# Antibody variants against a bacterial HPt domain

The surface this antibody Fv covers is mostly helical and rich in acidic side chains, with a few basic and hydrophobic ones among them. It belongs to a histidine-containing phosphotransfer (HPt) domain-containing protein from Pseudomonadota.

Target sequence: MSDPVLNLDKLNAWRQMDPEGGAGFIKKLITIYLSSAPAFQIRIEHAIQAADSDALVRAAHTFKSSASNIGAELLADICRQLEEYGDKNQLSEATELLVEMQNESQRVITALKELLEEC

Starting design: VH: QVQLVQSGAEVKKPGASVKVSCKASGYTFTYDRMHWVRQAPGQGLEWMGRIYPRSGYIKYAPRLQDRVTMTRDTSTSTVYMELSSLRSEDTAVYYCARLNVLPALTDKYEDYWGQGTTVTVSS VL: DVVMTQSPLSLPVTLGQPASISCKSSQSLLNIRGNADLNWFQQRPGQSPRRLIYKVSNRDSGVPDRFSGSGSGTDFTLKISRVEAEDVGVYYCMQSSRNPITFGQGTRLEIK

Predicted starting complex, target first:
Amino acid sequence: MSDPVLNLDKLNAWRQMDPEGGAGFIKKLITIYLSSAPAFQIRIEHAIQAADSDALVRAAHTFKSSASNIGAELLADICRQLEEYGDKNQLSEATELLVEMQNESQRVITALKELLEEC
Amino acid sequence: QVQLVQSGAEVKKPGASVKVSCKASGYTFTYDRMHWVRQAPGQGLEWMGRIYPRSGYIKYAPRLQDRVTMTRDTSTSTVYMELSSLRSEDTAVYYCARLNVLPALTDKYEDYWGQGTTVTVSS
Amino acid sequence: DVVMTQSPLSLPVTLGQPASISCKSSQSLLNIRGNADLNWFQQRPGQSPRRLIYKVSNRDSGVPDRFSGSGSGTDFTLKISRVEAEDVGVYYCMQSSRNPITFGQGTRLEIK
């Protein structure tokens, strides 16, 4: 079983771009993600609960971009699928995927909090 | 490189069941949906359904949903399609296919098909 | 279910000449953002199908530029600018905008 919660190559690239050579830049990126991710997740959940396909497309697009930016590539792919289901008005498929989105989002949050503690 | 390798040809009598396997390699199995498509002799393609291996979620073609069962085994990267109550009209080549139109983690747009499994239903 | 109707069903073509295949859907394939998930597949004799075109007009990797797709809504076209011997086979349109996924009946392309 693969467990690609975070793309560490992407995170290491951001660390190398830190002008002071430390972890300050990546800590800032992680902190921004952690402060906003719960709201993005709630927007997806609310859109599915409301059967609002347009809201689902927009919410999933936003969370996909945020997840991709922090190297959470599986979560980003789950959000891409939610975006596609919303775009096709296939809300039953989106509902079936919701649990996977919630579980992966929690795995990402946990992994990022552990990275902050190492910094 | 991506490979989809299917189980071998089957000969069945009407009323029996058949289970076709499709083993995937060369990519992270749980990231893409897998489709089943069949083709009766001299005829066109018919979509049977798809499975998302990570969750096990399935969408069946309504015409077949009462007779088809799709499953997966993530430990062996294998999907299965079982068709029950076989009829002569179920004689076909059965394909598994990865039909990703939006590549999740790649910049290539490619489909991949198994080699096909011939199922013959005859009395 | 969306019915996909191809024409012609048989297409004899002289080598080097253009070919055009039509695909018509029984209902609009446009999604919420105004795009259609209309695909074209090629099946050479004795082989598994291979996608040529996705989302109406985008070529899959490794597909020669003599293949092009166009259309919108319900009317779609696959064009081959100059038919080569290797293009012999059956061509299928497929929509994935609506469940269930459905194919056209196929167009058999042959060299005269």
């Amino acid at each position: 079983m693969s467990d690609p919660v975070l793309n560490l190559d992407k995170l290491n690239a951001w660390r190398q771009m830190d002008p002071e050579g430390g972890a300050g830049f990546i800590k800032k990126l992680i902190t921004i993600y952690l402060s906003s991710a719960p709201a993005f997740q709630i927007r997806i959940e609310h859109a599915i609960q409301a059967a609002d396909s347009d809201a689902l497309v927009r919410a999933a697009h936003t969370f996909k971009s945020s997840a991709s930016n922090i190297g959470a590539e599986l979560l980003a792919d789950i959000c891409r699928q939610l975006e596609e289901y919303g775009d096709k008005n296939q809300l039953s498929e989106a509902t079936e995927l919701l649990v996977e989105m919630q579980n992966e989002s929690q795995r990402v949050i946990t992994a990022l909090k552990e990275l902050l503690e190492e910094c | 490189q991506v490979q989809l390798v299917q189980s071998g040809a089957e000969v069945k009598k009407p009323g029996a069941s058949v289970k076709v396997s499709c083993k995937a390699s060369g990519y992270t199995f749980t990231y893409d949906r897998m489709h089943w498509v069949r083709q009766a002799p001299g005829q066109g393609l018919e979509w049977m359904g798809r499975i998302y291996p990570r969750s096990g979620y399935i969408k069946y073609a309504p015409r077949l949903q009462d007779r088809v069962t799709m499953t997966r085994d993530t430990s062996t990267s294998t999907v299965y399609m079982e068709l029950s109550s076989l009829r002569s009209e179920d004689t076909a080549v059965y394909y598994c296919a990865r039909l990703n139109v939006l590549p999740a983690l790649t910049d290539k747009y490619e489909d991949y098909w198994g080699q096909g499994t011939t199922v013959t239903v005859s009395s | 279910d969306v019915v996909m109707t191809q024409s012609p069903l048989s297409l004899p073509v002289t080598l080097g000449q253009p070919a055009s295949i039509s695909c018509k859907s029984s209902q609009s394939l446009l999604n919420i953002r105004g795009n259609a998930d209309l695909n074209w597949f090629q099946q050479r004799p004795g082989q598994s199908p291979r996608r040529l075109i996705y989302k109406v007009s985008n070529r899959d990797s490794g597909v020669p530029d003599r293949f092009s797709g166009s259309g919108s809504g319900t009317d779609f076209t696959l064009k081959i600018s100059r038919v080569e011997a290797e293009d012999v086979g059956v061509y299928y349109c497929m929509q994935s905008s609506r469940n269930p996924i459905t194919f056209g009946q196929g167009t058999r392309l042959e060299i005269k």

Binder residues are labelled VH or VL and numbered sequentially along each chain. All structures and binding effects here are predictions, not experimental measurements. Each round mutates the template, the best design so far.

## Round 1

VH R33->D, VH Y57->S and VL L30->V enter together. VH R33 salt-bridges target E84 and hydrogen-bonds target Y85, VH Y57 lies against target E93 and E96, and VL L30 has no lasting contact.

Computed binding goes down sharply, and the variant cannot be placed reliably. An acid facing target E84 and a missing aromatic ring are plausible causes, though neither is isolated.

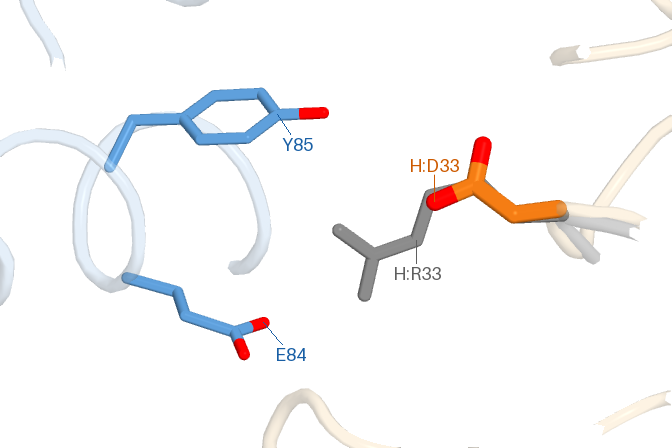
VH R33->D overlaid on the template's pose by target E84 and Y85, with the old side chain gray, the new orange and target residues blue. Here and below, any dashes link polar atoms that lie close in one sampled model; some don't hold up in repeat predictions, and the text doesn't count them.

## Round 2

VL I32->S changes a CDR-L1 residue that rests on target S53 and D87 and shares a backbone hydrogen bond with the latter.

The predicted loss is large, with no dependable pose. Serine has the same backbone groups, so isoleucine's nonpolar bulk probably helps seat this loop.

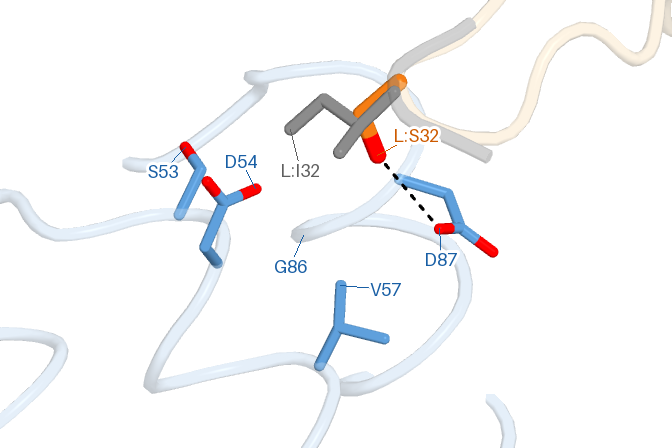
VL I32->S with target S53, D54, V57, G86 and D87.

## Round 3

This round combines VH L105->I, VL I32->F and VL S97->Y. VH L105 touches target E73, VL I32 sits on target S53 and D87, and VL S97 grazes target K88 and Q90.

Computed binding falls steeply, and the complex is uncertain. Either new ring could crowd the interface, but the effects cannot be separated.

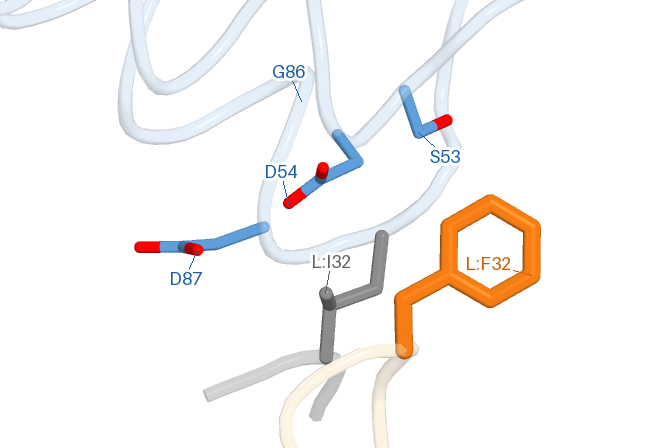
VL I32->F beside target S53, D54, G86 and D87.

## Round 4

VH A104->P replaces a CDR-H3 alanine that only brushes target D77.

The result is a predicted gain, and the variant becomes the template. The proline makes no persistent contact, but VH L102 now meets target Q81 and the VH P103 backbone hydrogen-bonds target R80, while VH L105 eases off target E73. Proline restricts the backbone and may favor a better-fitting loop shape.

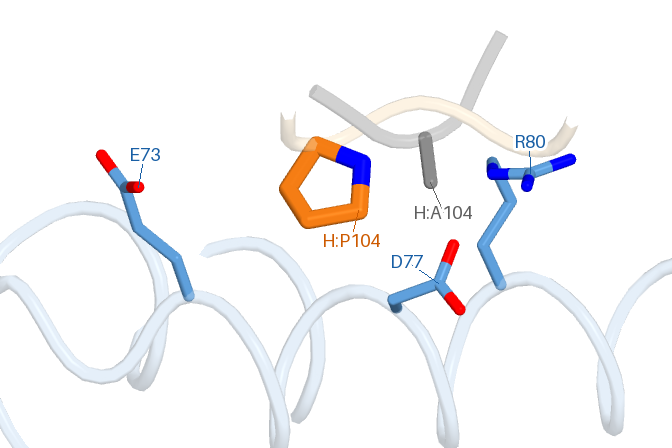
VH A104->P near target E73, D77 and R80.

## Round 5

The mutations are VH P103->R, VL R33->D and VL N99->D. VH P103 contacts target R80, and VL N99 hydrogen-bonds target E93. VL R33 salt-bridges target E83 and touches target V57 and D87.

A large predicted loss follows, without a trustworthy pose. Each mutation puts a charge near a like charge on the target, so repulsion is a reasonable inference.

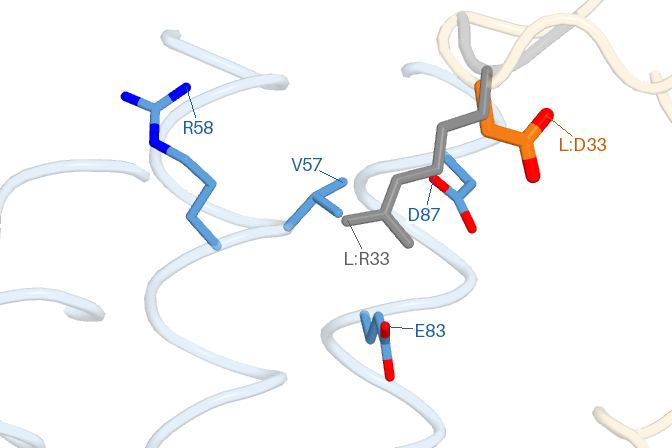
VL R33->D with target V57, R58, E83 and D87.

## Round 6

VH K59->H exchanges a CDR-H2 lysine that forms a salt bridge with target E93.

Computed binding holds about level, so the template keeps lysine. Histidine hydrogen-bonds the same glutamate, apparently an adequate substitute.

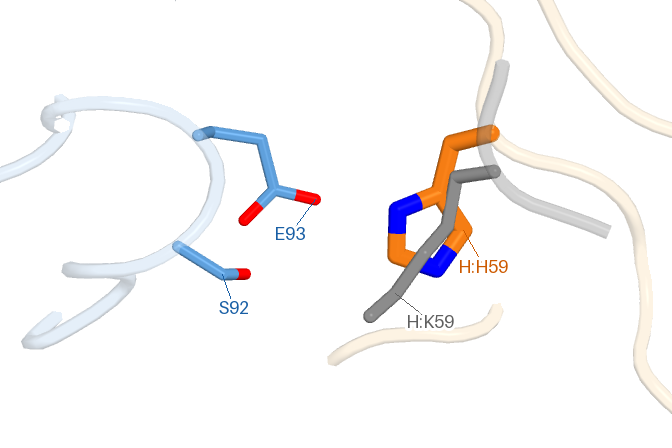
VH K59->H beside target S92 and E93.

## Round 7

VH R33->E reverses a CDR-H1 charge. In this template, the arginine hydrogen-bonds target Q81 and Y85.

Predicted binding is essentially unchanged, and arginine stays. Glutamate keeps the bond to target Y85, and VH Y52 gains contact with target Q81. Reach and hydrogen bonding may matter more than charge here; the shorter aspartate of round 1 might lack that reach.

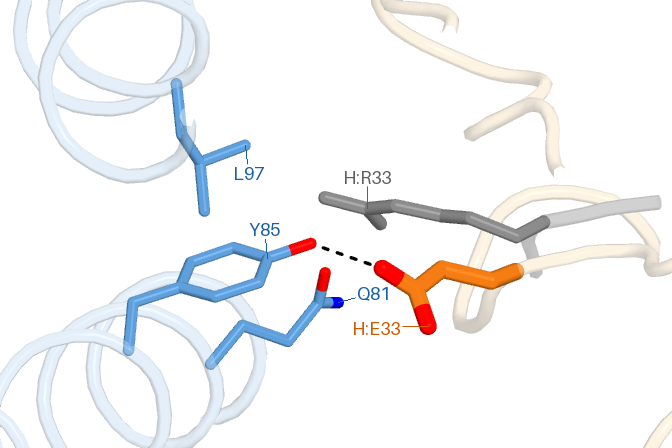
VH R33->E with target Q81, Y85 and L97.

## Round 8

VH P104->I and VH L105->R accompany VL N99->Q. VH P104 has no regular partner, VH L105 skims target E73, and VL N99 hydrogen-bonds target E93.

Computed binding drops heavily, leaving no reliable placement. Removing the proline may undo the loop shape from round 4, though either other mutation could contribute.

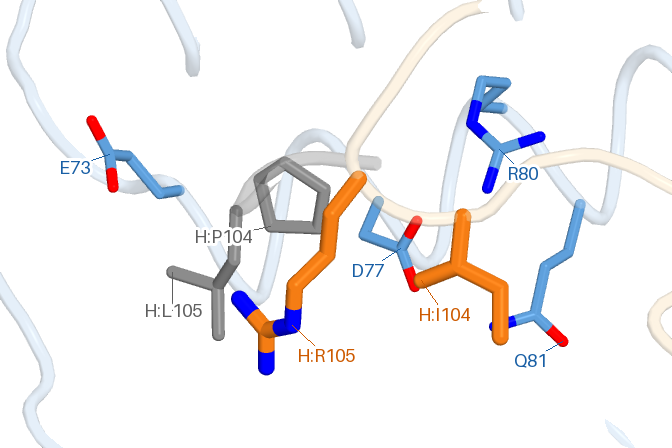
VH L105->R and VH P104->I overlaid on the template's pose near target E73, D77, R80 and Q81.

## Round 9

VH Y57->I, VH I58->T and VL S96->D come next. VH Y57 leans on target E96, VH I58 has no stable contact, and VL S96 makes a backbone hydrogen bond to target K88.

Computed binding goes up strongly, giving a new template. VL D96 keeps that bond and adds a salt bridge to target K88. VH I57 still touches target E96, and VH T58 remains unengaged. The pose shifts, bringing VH Y31 against target I78 and E104 and breaking the bridge from VH R50 to target E93. The new charge pair is an appealing explanation, but it is never tested alone.

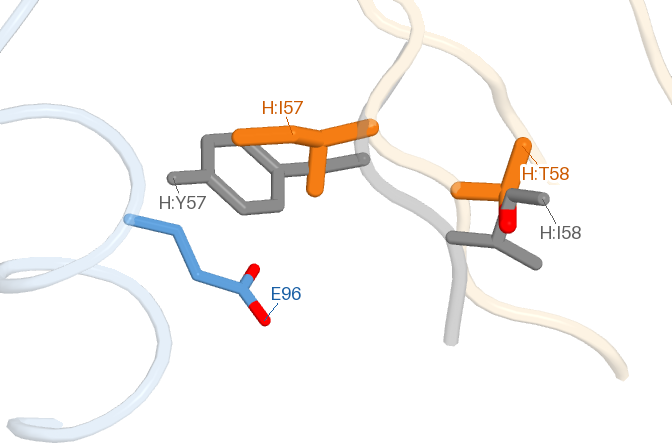
VH Y57->I and VH I58->T with target E96.

## Round 10

VH R33->P joins VH I57->Y and VL N31->L. VH R33 hydrogen-bonds target Y85, VH I57 touches target E96, and VL N31 lies on target D87 and K88.

The predicted loss is large. VH Y57 and VL L31 keep their predecessors' contacts, but VH P33 only grazes target Q81, and VH Y52 loses its hydrogen bond to that glutamine. Proline cannot donate a hydrogen bond and may distort CDR-H1.

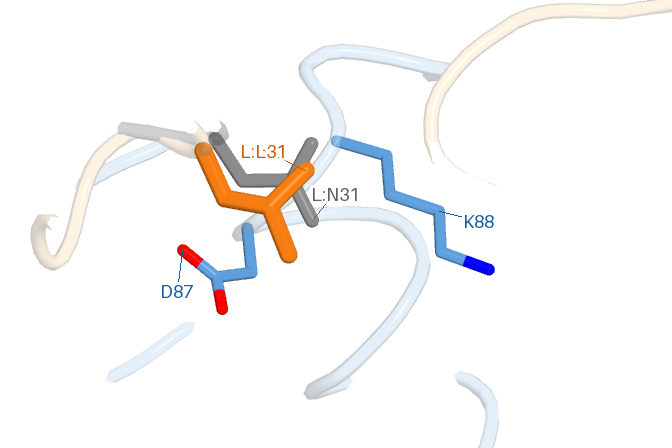
VL N31->L beside target D87 and K88.

## Round 11

VH Y52->A changes a CDR-H2 tyrosine that hydrogen-bonds target Q81 and Y85 and covers target L97.

Computed binding goes far down. Alanine holds none of these contacts, and VH Y31 leaves target I78 and E104. Tyrosine's ring and hydroxyl seem to suit this partly nonpolar, partly polar patch.

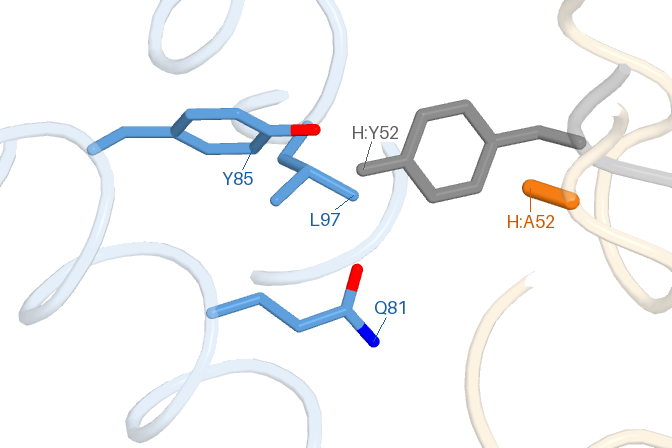
VH Y52->A with target Q81, Y85 and L97.

## Round 12

The variant carries VH T28->F, VL I32->T and VL D37->G. VH T28 touches target D3 and P4, VL I32 meets target S53 and D87, and VL D37 salt-bridges target K88.

A predicted loss results. VH F28 hardly reaches target D3, both mutated VL positions disengage, and VL R33 loses its backbone bond to target D87. A loosened CDR-L1 is a likely reason, consistent with round 2.

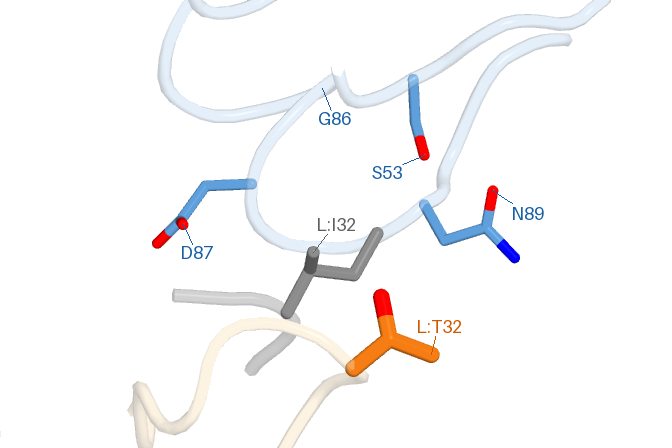
VL I32->T near target S53, G86, D87 and N89.

## Round 13

VH I57->Y and VL N31->L return, now with VH L105->G. VH I57 contacts target E96, VL N31 contacts target D87 and K88, and VH L105 has no consistent partner.

Computed binding goes up, and all three pass into the template. VH Y57 spans target E93 and E96, VL L31 keeps the same neighbors, and VH G105 makes no lasting contact. VH Y31 and VH D32 engage target D77, while the former leaves target I78 and E104. The contacts single out no cause, but the comparison points to VH R33->P as the likely liability in round 10.

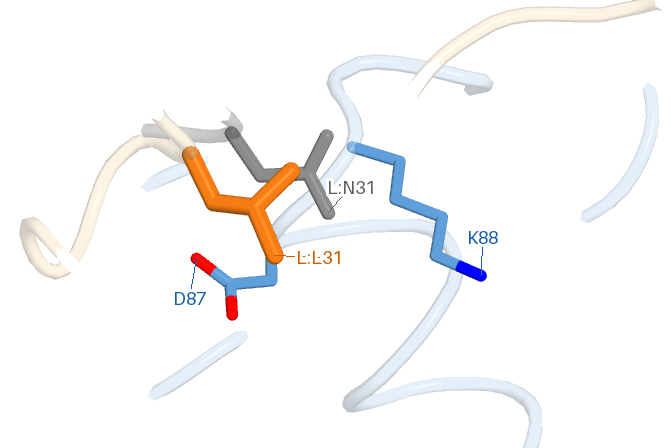
VL N31->L with target D87 and K88.

## Round 14

VH D32->L replaces an aspartate that salt-bridges target R80 and makes a backbone hydrogen bond to the like-charged target D77.

Computed binding goes down, and the template stands. Leucine only brushes target D77 and Q81, and CDR-H2 contacts rearrange. Losing the bridge probably outweighs any relief from repulsion.

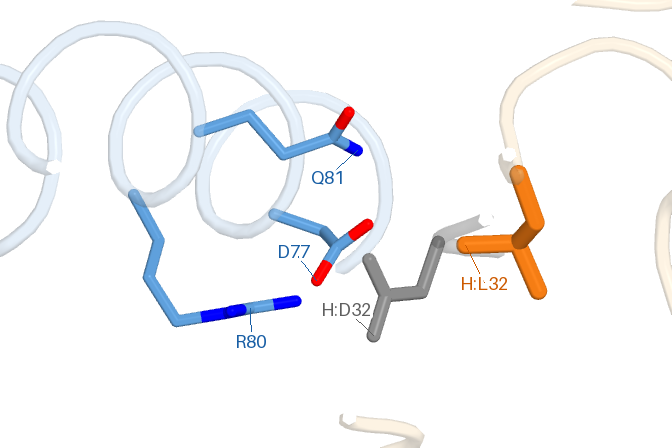
VH D32->L beside target D77, R80 and Q81.

## The final design and what the predictions favor

The round 13 variant is best overall, with computed binding far above the start and a confidently modelled interface. It carries VH I58->T, VH A104->P, VH L105->G, VL N31->L and VL S96->D.

Final design: VH: QVQLVQSGAEVKKPGASVKVSCKASGYTFTYDRMHWVRQAPGQGLEWMGRIYPRSGYTKYAPRLQDRVTMTRDTSTSTVYMELSSLRSEDTAVYYCARLNVLPPGTDKYEDYWGQGTTVTVSS VL: DVVMTQSPLSLPVTLGQPASISCKSSQSLLLIRGNADLNWFQQRPGQSPRRLIYKVSNRDSGVPDRFSGSGSGTDFTLKISRVEAEDVGVYYCMQDSRNPITFGQGTRLEIK

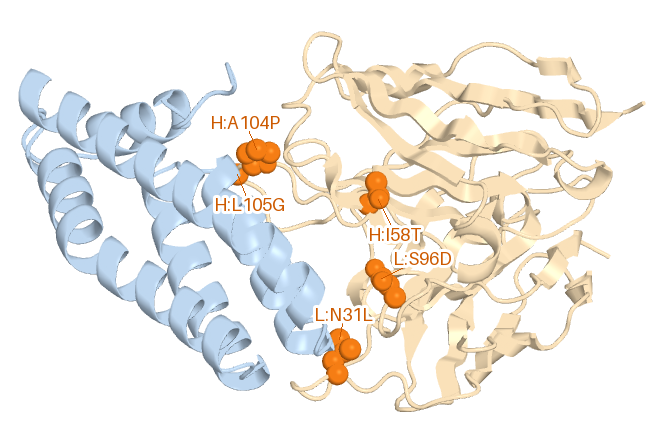
The whole final complex, with the target pale blue, the binder pale orange and side chains that differ from the start as orange spheres.

The predictions favor matching charge locally. Acids at VL 37 and VL 96 pair with target K88, and one at VH 32 pairs with target R80. Arginines meet the acidic patches: VL R33 at target E83 and D87, and, though never varied, VH R50 at target E93 and VH R54 at target E100 and E104.

They also favor isoleucine at VL 32, tyrosine at VH 52 and proline at VH 104. VH 33 and VH 59 each tolerate a polar replacement that keeps a hydrogen bond. The changes to avoid are shrinking VL I32 or VH Y52, making VH D32 nonpolar and, less certainly, putting proline at VH 33 or acids opposite target E83 and E93.